Engineer: Which surface does this 64-residue minibinder cover on its target, the Spo0E-like sporulation regulatory protein from Oceanobacillus?

The target sequence is MTDIIARFEIEKQCYIDCHLRGISAIHRGDYQEMDLCLKDARKSLIAMQNLEIEYKLHKEIKDLAQCATTGIVLQNIVDSIEQNHQQFMRSRI

The starting binder is SSRRHRGRSEEEEEAIREAYIILLRQNISQIRTLLSENGDKMSDEQIKLAVKLIEIAEKRIALA

In silico complex, binder last:
């Protein structure tokens, strides 16, 4: 999971660096380089958006797994309560 | 009740009752911990079941 976070931070830094390179290109009057910098920045933005989607999907899968596990724990507690009650009622002669 | 089948003192019967109550309190504690630690990941039906189990266990403590 920290892999997704680490990749997101790399893409964020790449996005920032692309804009800084673009500003330098504008100051030099190199508009072709500036256009390439904007294209590279867009690629990093799309990568960040995709990583955000992957993070949300990972959380959804983990929540579903925990819900199923909790259902098993609850059923075991139901069984314990009823078994102990039946034993107690039998001991009440 | 029949007096002929008795092999237990009042002390034994009280010990059995106390052990049962302890087990019920342990079940209540487990459910409360589950609600506290995992409540945001439980379905509405699971939460309702957990609350009802606490209520049943508490009533059984009172009846014991």
């Amino acid at each position: 999971m920290t892999d997704i976070i680490a990749r997101f931070e790399i893409e964020k830094q790449c996005y920032i660096d692309c804009h800084l390179r673009g500003i330098s290109a504008i100051h030099r009057g190199d508009y072709q380089e500036m256009d390439l910098c904007l294209k590279d920045a867009r690629k990093s933005l799309i990568a960040m958006q995709n990583l955000e989607i992957e993070y949300k999907l990972h959380k959804e899968i983990k929540d579903l797994a925990q819900c199923a596990t909790t259902g098993i724990v609850l059923q075991n507690i139901v069984d314990s309560i009823e078994q102990n009650h039946q034993q107690f009622m039998r001991s009440r002669i | 009740s029949s007096r002929r089948h008795r092999g237990r003192s009042e002390e034994e019967e009280e010990a059995i009752r106390e052990a049962y109550i302890i087990l019920l309190r342990q079940n209540i504690s487990q459910i409360r911990t589950l609600l506290s630690e995992n409540g945001d990941k439980m379905s509405d039906e699971q939460i309702k079941l957990a609350v009802k189990l606490i209520e049943i266990a508490e009533k059984r403590i009172a009846l014991a």

Analyst: Its two helices lie along the target's C-terminal region, covering nonpolar V73, L74, I77, V78, I81 and F88 and polar S80, E82, N84 and H85. The structures, and every verdict on binding, are computed rather than measured.

Engineer: How would you describe the impact of changing the binder's Y to R at position 20 and A to S at position 50?

Analyst: Negative, the prediction says. Y20 lies against the target's N84, H85 and F88 and hydrogen-bonds to H85, while A50 grazes target L74. Losing the ring may matter, but this candidate cannot be placed reliably and neither substitution is isolated. Both are dropped.

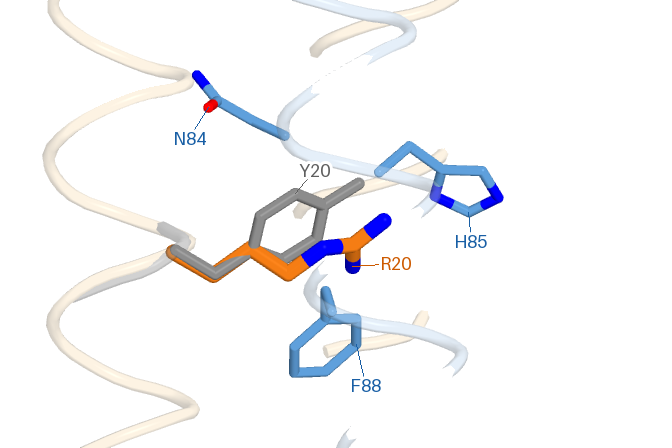
Y to R at position 20 near target N84, H85 and F88, overlaid on the earlier pose, with the old side chain gray, the new orange and target residues blue. Dashes in these pictures mark polar contacts in a single prediction; the text counts only contacts that most of the models share.

Engineer: Is binding lost with R to M at position 8 and L to I at position 53?

Analyst: No, it's predicted to be preserved. Binder position 8 gives up a hydrogen bond to the backbone of target S91, and position 53 trades target I81 for L74 while keeping V78. The starting design stays.

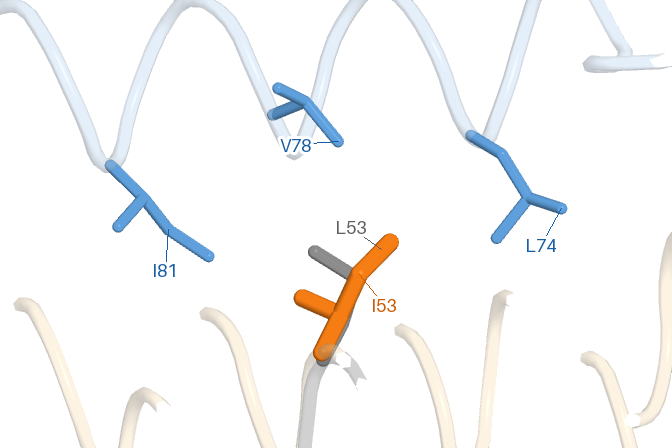
L to I at position 53, with target L74, V78 and I81.

Engineer: Does Q to V at position 46 weaken binding?

Analyst: No, modelled binding looks unaffected. Glutamine's hydrogen bond to the backbone of target C67 goes, and valine only brushes T70 and L74. New packing elsewhere against target I77 and L74 may compensate. Valine isn't kept.

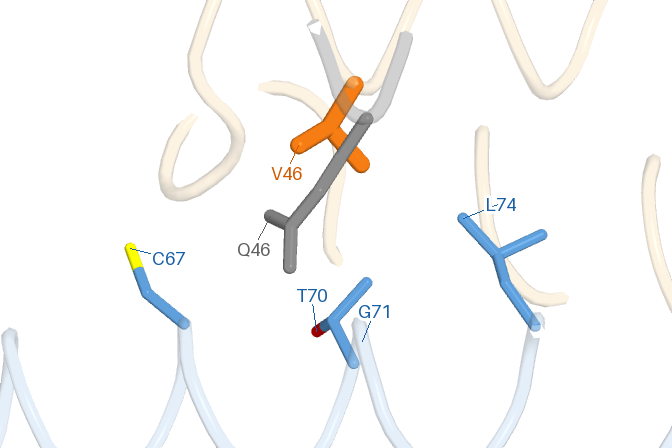
Q to V at position 46, with target C67, T70, G71 and L74.

Engineer: After Y to H at position 20, how well does this binder bind?

Analyst: Less well than before, by the prediction, so tyrosine stays. Smaller, more polar histidine may cover the target's N84, H85 and F88 poorly, though there is no dependable structure to confirm it.

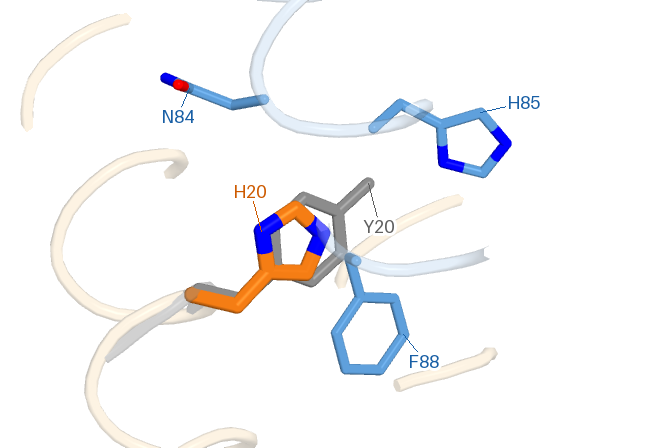
Y to H at position 20, overlaid on the earlier pose beside target N84, H85 and F88.

Engineer: Does L to M at position 53 leave binding intact?

Analyst: Yes, and predicted binding improves. Flexible methionine touches the same target residues, V78 and I81, but the binder shifts. Its Q30, L49 and A50 now meet target I77, V78 and L74 respectively, which may outweigh Q46's lost packing on L74. This becomes the best design so far.

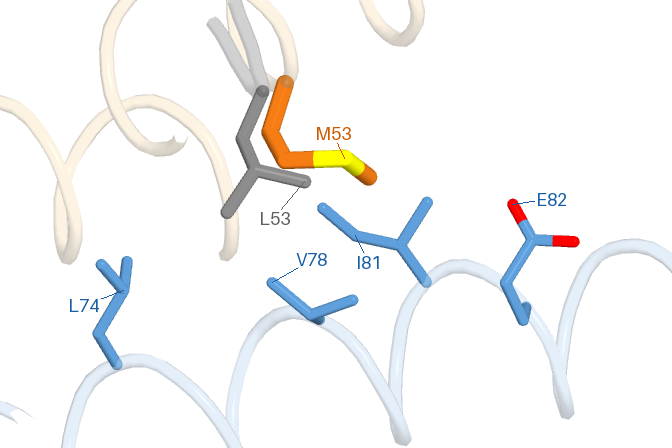
L to M at position 53, with target L74, V78, I81 and E82.

Engineer: In the model, does R to N at position 4 tighten or loosen the complex?

Analyst: Neither; it is about unchanged. This loop arginine only skims target R92, and asparagine finds no lasting partner, so little seems at stake. The substitution isn't carried forward.

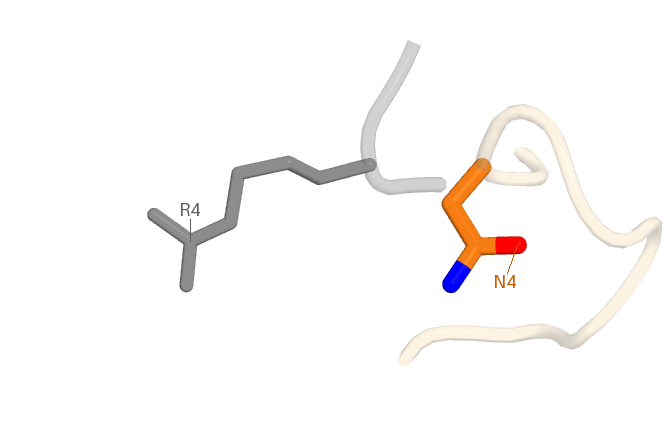
R to N at position 4, with no target residue near enough to draw.

Engineer: What is the impact of R to K at position 60?

Analyst: Negligible, in the prediction. The salt bridge to target E82 disappears, but lysine rests against I81 and H85 and hydrogen-bonds to H85. That bridge therefore seems replaceable, although lysine isn't adopted.

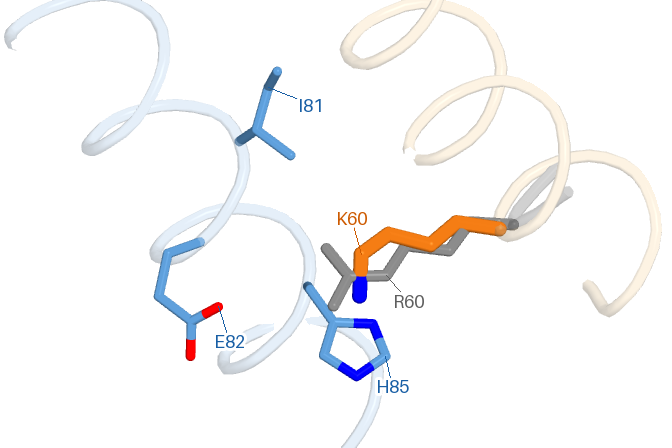
R to K at position 60, with target I81, E82 and H85.

Engineer: Is binding lost with Y to F at position 20 and R to L at position 60?

Analyst: No, a gain is predicted. Phenylalanine keeps the packing on target N84, H85 and F88 without tyrosine's hydrogen bond. Leucine forgoes the E82 salt bridge and lies against target L57 and H85. The binder shifts, loosening its contact with target T70 and pairing its K52 with target E60. Nonpolar packing around H85 may suit this surface, but neither substitution earns the credit alone. Both are kept.

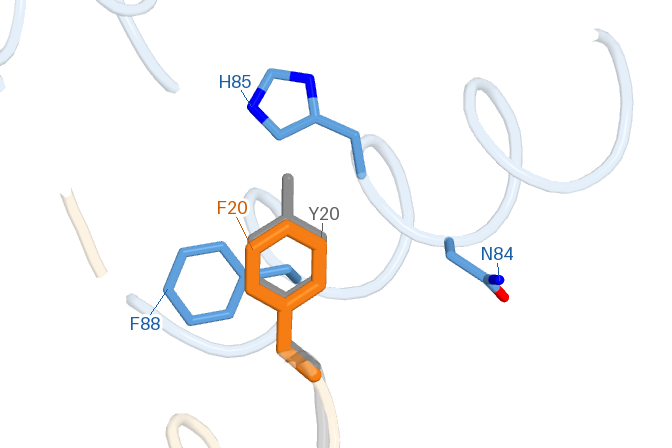
Y to F at position 20, with target N84, H85 and F88.

Engineer: Do Q to W at position 30 and Q to N at position 46 weaken binding?

Analyst: Yes, the predicted loss is large. Beforehand, Q30 rests on target I77 and Q46 lightly touches the target's T69 to G71 loop and L74. Tryptophan may be too bulky, but without a trustworthy pose the cause stays open. Neither is kept.

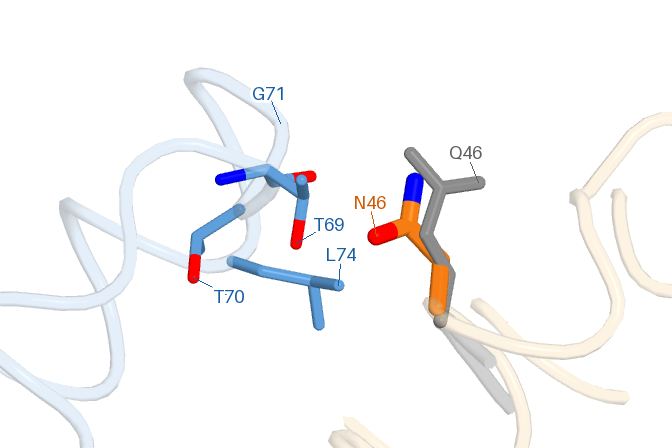
Q to N at position 46, with target T69, T70, G71 and L74.

Engineer: After L to H at position 23 and L to R at position 63, how well does it bind?

Analyst: Far less well, according to the model. L23 packs against target N84, and L63 against target N50, I53 and E54. Polar replacements may spoil that fit, though the candidate has no reliable placement to inspect. Both leucines stay.

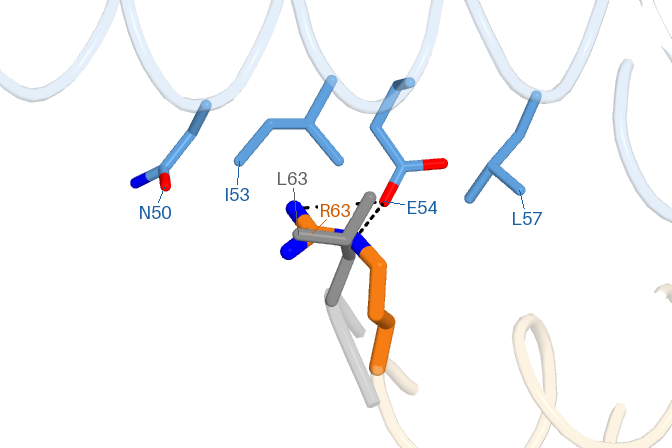
L to R at position 63, with target N50, I53, E54 and L57.

Engineer: Do R to N at position 4 and M to L at position 53 leave binding intact?

Analyst: Yes, and they improve it in the prediction, so both are kept. Position 4 has no stable contact either way. Position 53 exchanges target I61 for L74, retaining L64, V78 and I81, while the binder's R3 and R8 gain hydrogen bonds. Methionine was favored earlier, so the preference may depend on the shifted pose or the accompanying substitution.

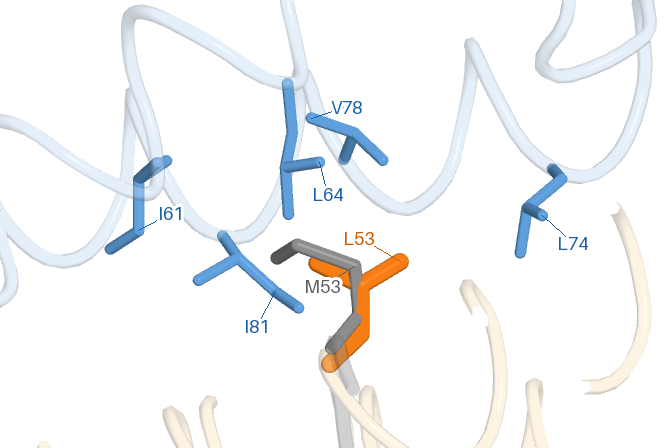
M to L at position 53, with target I61, L64, L74, V78 and I81.

Engineer: Do L to I at position 34 and Q to N at position 46 tighten or loosen the modelled complex?

Analyst: They loosen it greatly and are discarded. Position 34 keeps target V73 but loses L74, which N46 now packs against, and binder L53 loses target L64. Isoleucine's branching may fit poorly, but both candidates containing N46 fare badly, so either substitution could be responsible.

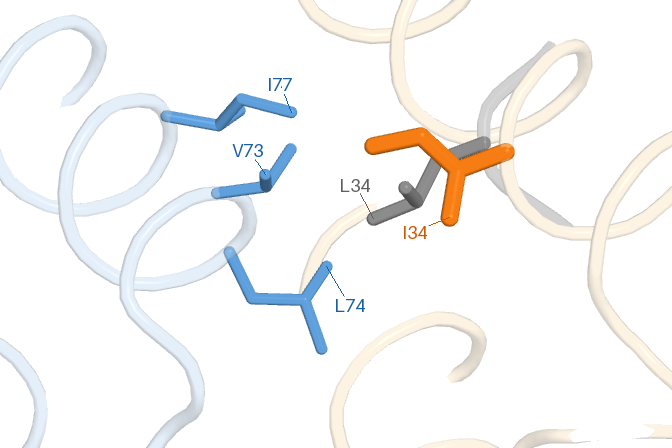
L to I at position 34, with target V73, L74 and I77.

Engineer: How would you describe the impact of L to Y at position 24 and L to N at position 60?

Analyst: Strongly negative, as computed. Tyrosine turns a glancing contact with target N84 into packing, while asparagine replaces packing on target L57 and H85 with a hydrogen bond to H85. The binder moves, and its R3 lets go of target R7 and E11. Lost nonpolar contact may contribute. Neither is retained.

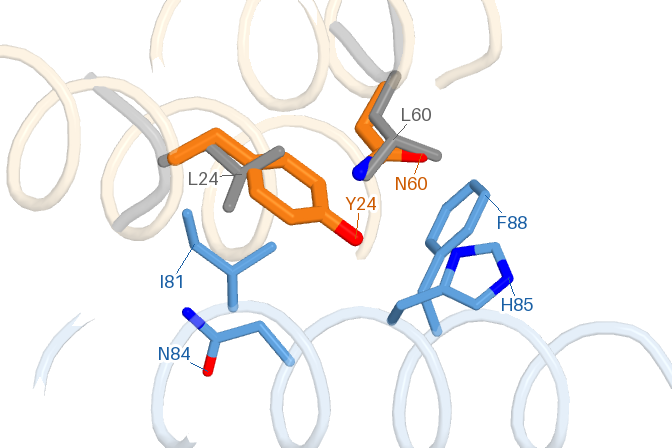
L to N at position 60 and L to Y at position 24, with target I81, N84, H85 and F88.

Engineer: Is binding lost with L to H at position 60?

Analyst: Yes, predicted binding declines sharply, and no credible pose emerges. This single substitution suggests that, in the present arrangement, the space by target L57 and H85 suits an aliphatic side chain better than a polar ring. Leucine stays.

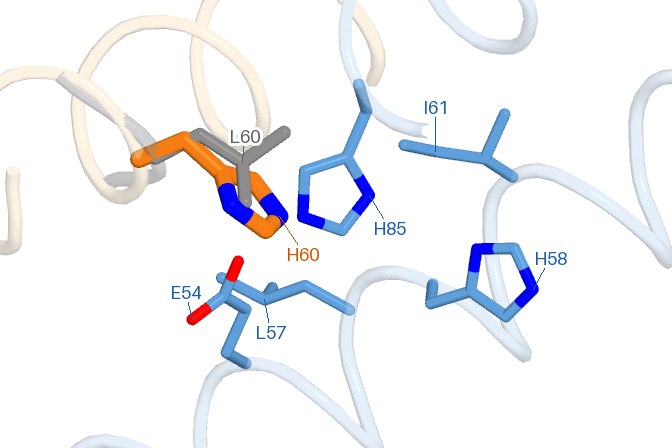
L to H at position 60, overlaid on the earlier pose beside target E54, L57, H58, I61 and H85.

Engineer: Do S to D at position 1 and I to L at position 31 weaken binding?

Analyst: Yes, they are expected to, and both are dropped. Serine has no steady partner, whereas aspartate sits near target D40, where like charges may repel. Binder R3 also loses its hydrogen bond to target R7. Position 31 touches target I77 either way, though its shape could still matter.

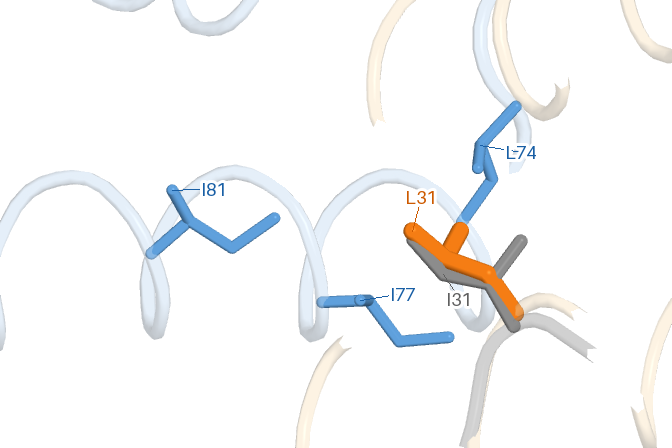
I to L at position 31, with target L74, I77 and I81.

Engineer: After L to I at position 49, how well does it bind?

Analyst: Better than before, the model predicts. Leucine packs only against target T70, whereas isoleucine also reaches L64 and L74, and binder Q46 gains packing on T70. The different branching seems to fill this hydrophobic patch better, and it is carried forward.

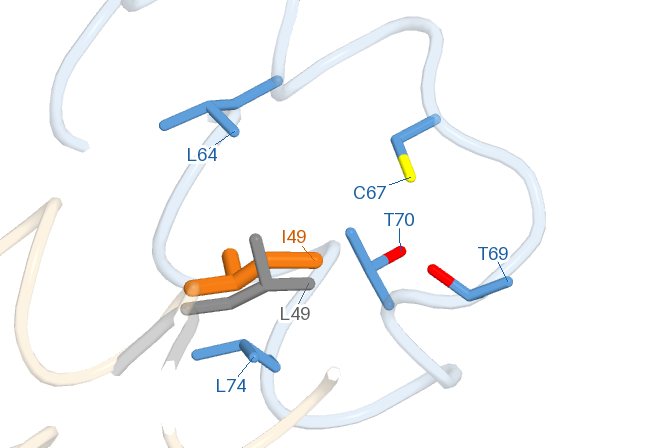
L to I at position 49, with target L64, C67, T69, T70 and L74.

Engineer: Does K to Y at position 52 leave binding intact?

Analyst: No, it severely impairs predicted binding. Tyrosine hydrogen-bonds to target E60 and lies against E60 and L64, but that apparently cannot replace lysine's salt bridge to E60. The binder's R3 and R6 also lose polar contacts. Lysine stays.

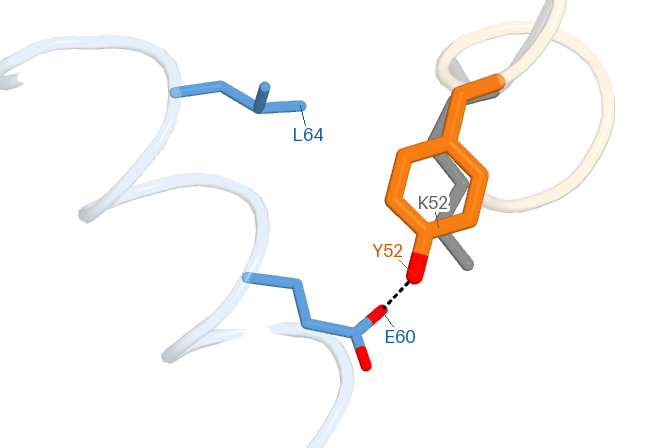
K to Y at position 52, with target E60 and L64.

Engineer: Which design comes out best overall?

Analyst: The one with N4, F20, I49 and L60, and position 53 back at leucine. It is predicted to bind far better than the start, with a confidently modelled interface.

Its sequence is SSRNHRGRSEEEEEAIREAFIILLRQNISQIRTLLSENGDKMSDEQIKIAVKLIEIAEKLIALA

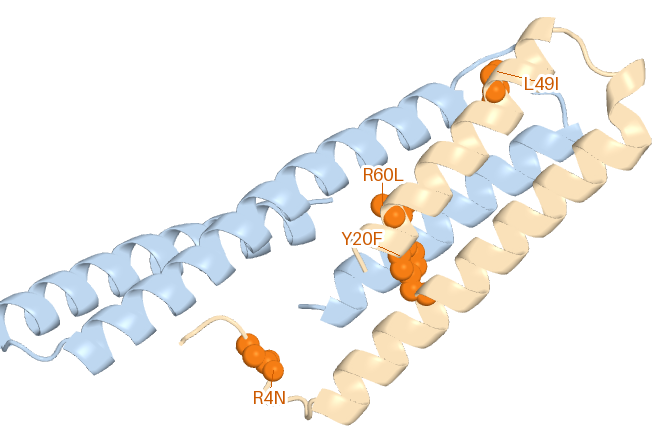
The final complex, with the target pale blue, the binder pale orange and side chains that differ from the start as orange spheres.

Engineer: What does this target want from a binder?

Analyst: The predictions favor a well-fitted nonpolar face. That means F20 against target N84, H85 and F88, I49 and L53 against target L64 and L74, and L60 against target L57 and H85. The binder's L23, I31, L34 and L63 extend that face, though the evidence for them comes only from paired substitutions.

Around it, the favored design places a positive K52 beside target E60, hydrogen-bonding N27 beside target S80 and N84, and R3 beside target E11 and D40. The predictions argue against histidine at 20 or 60 and tyrosine at 52. Less certainly, they disfavor arginine at 20 or 63, tryptophan at 30, asparagine at 46 or 60, and a negative charge near target D40.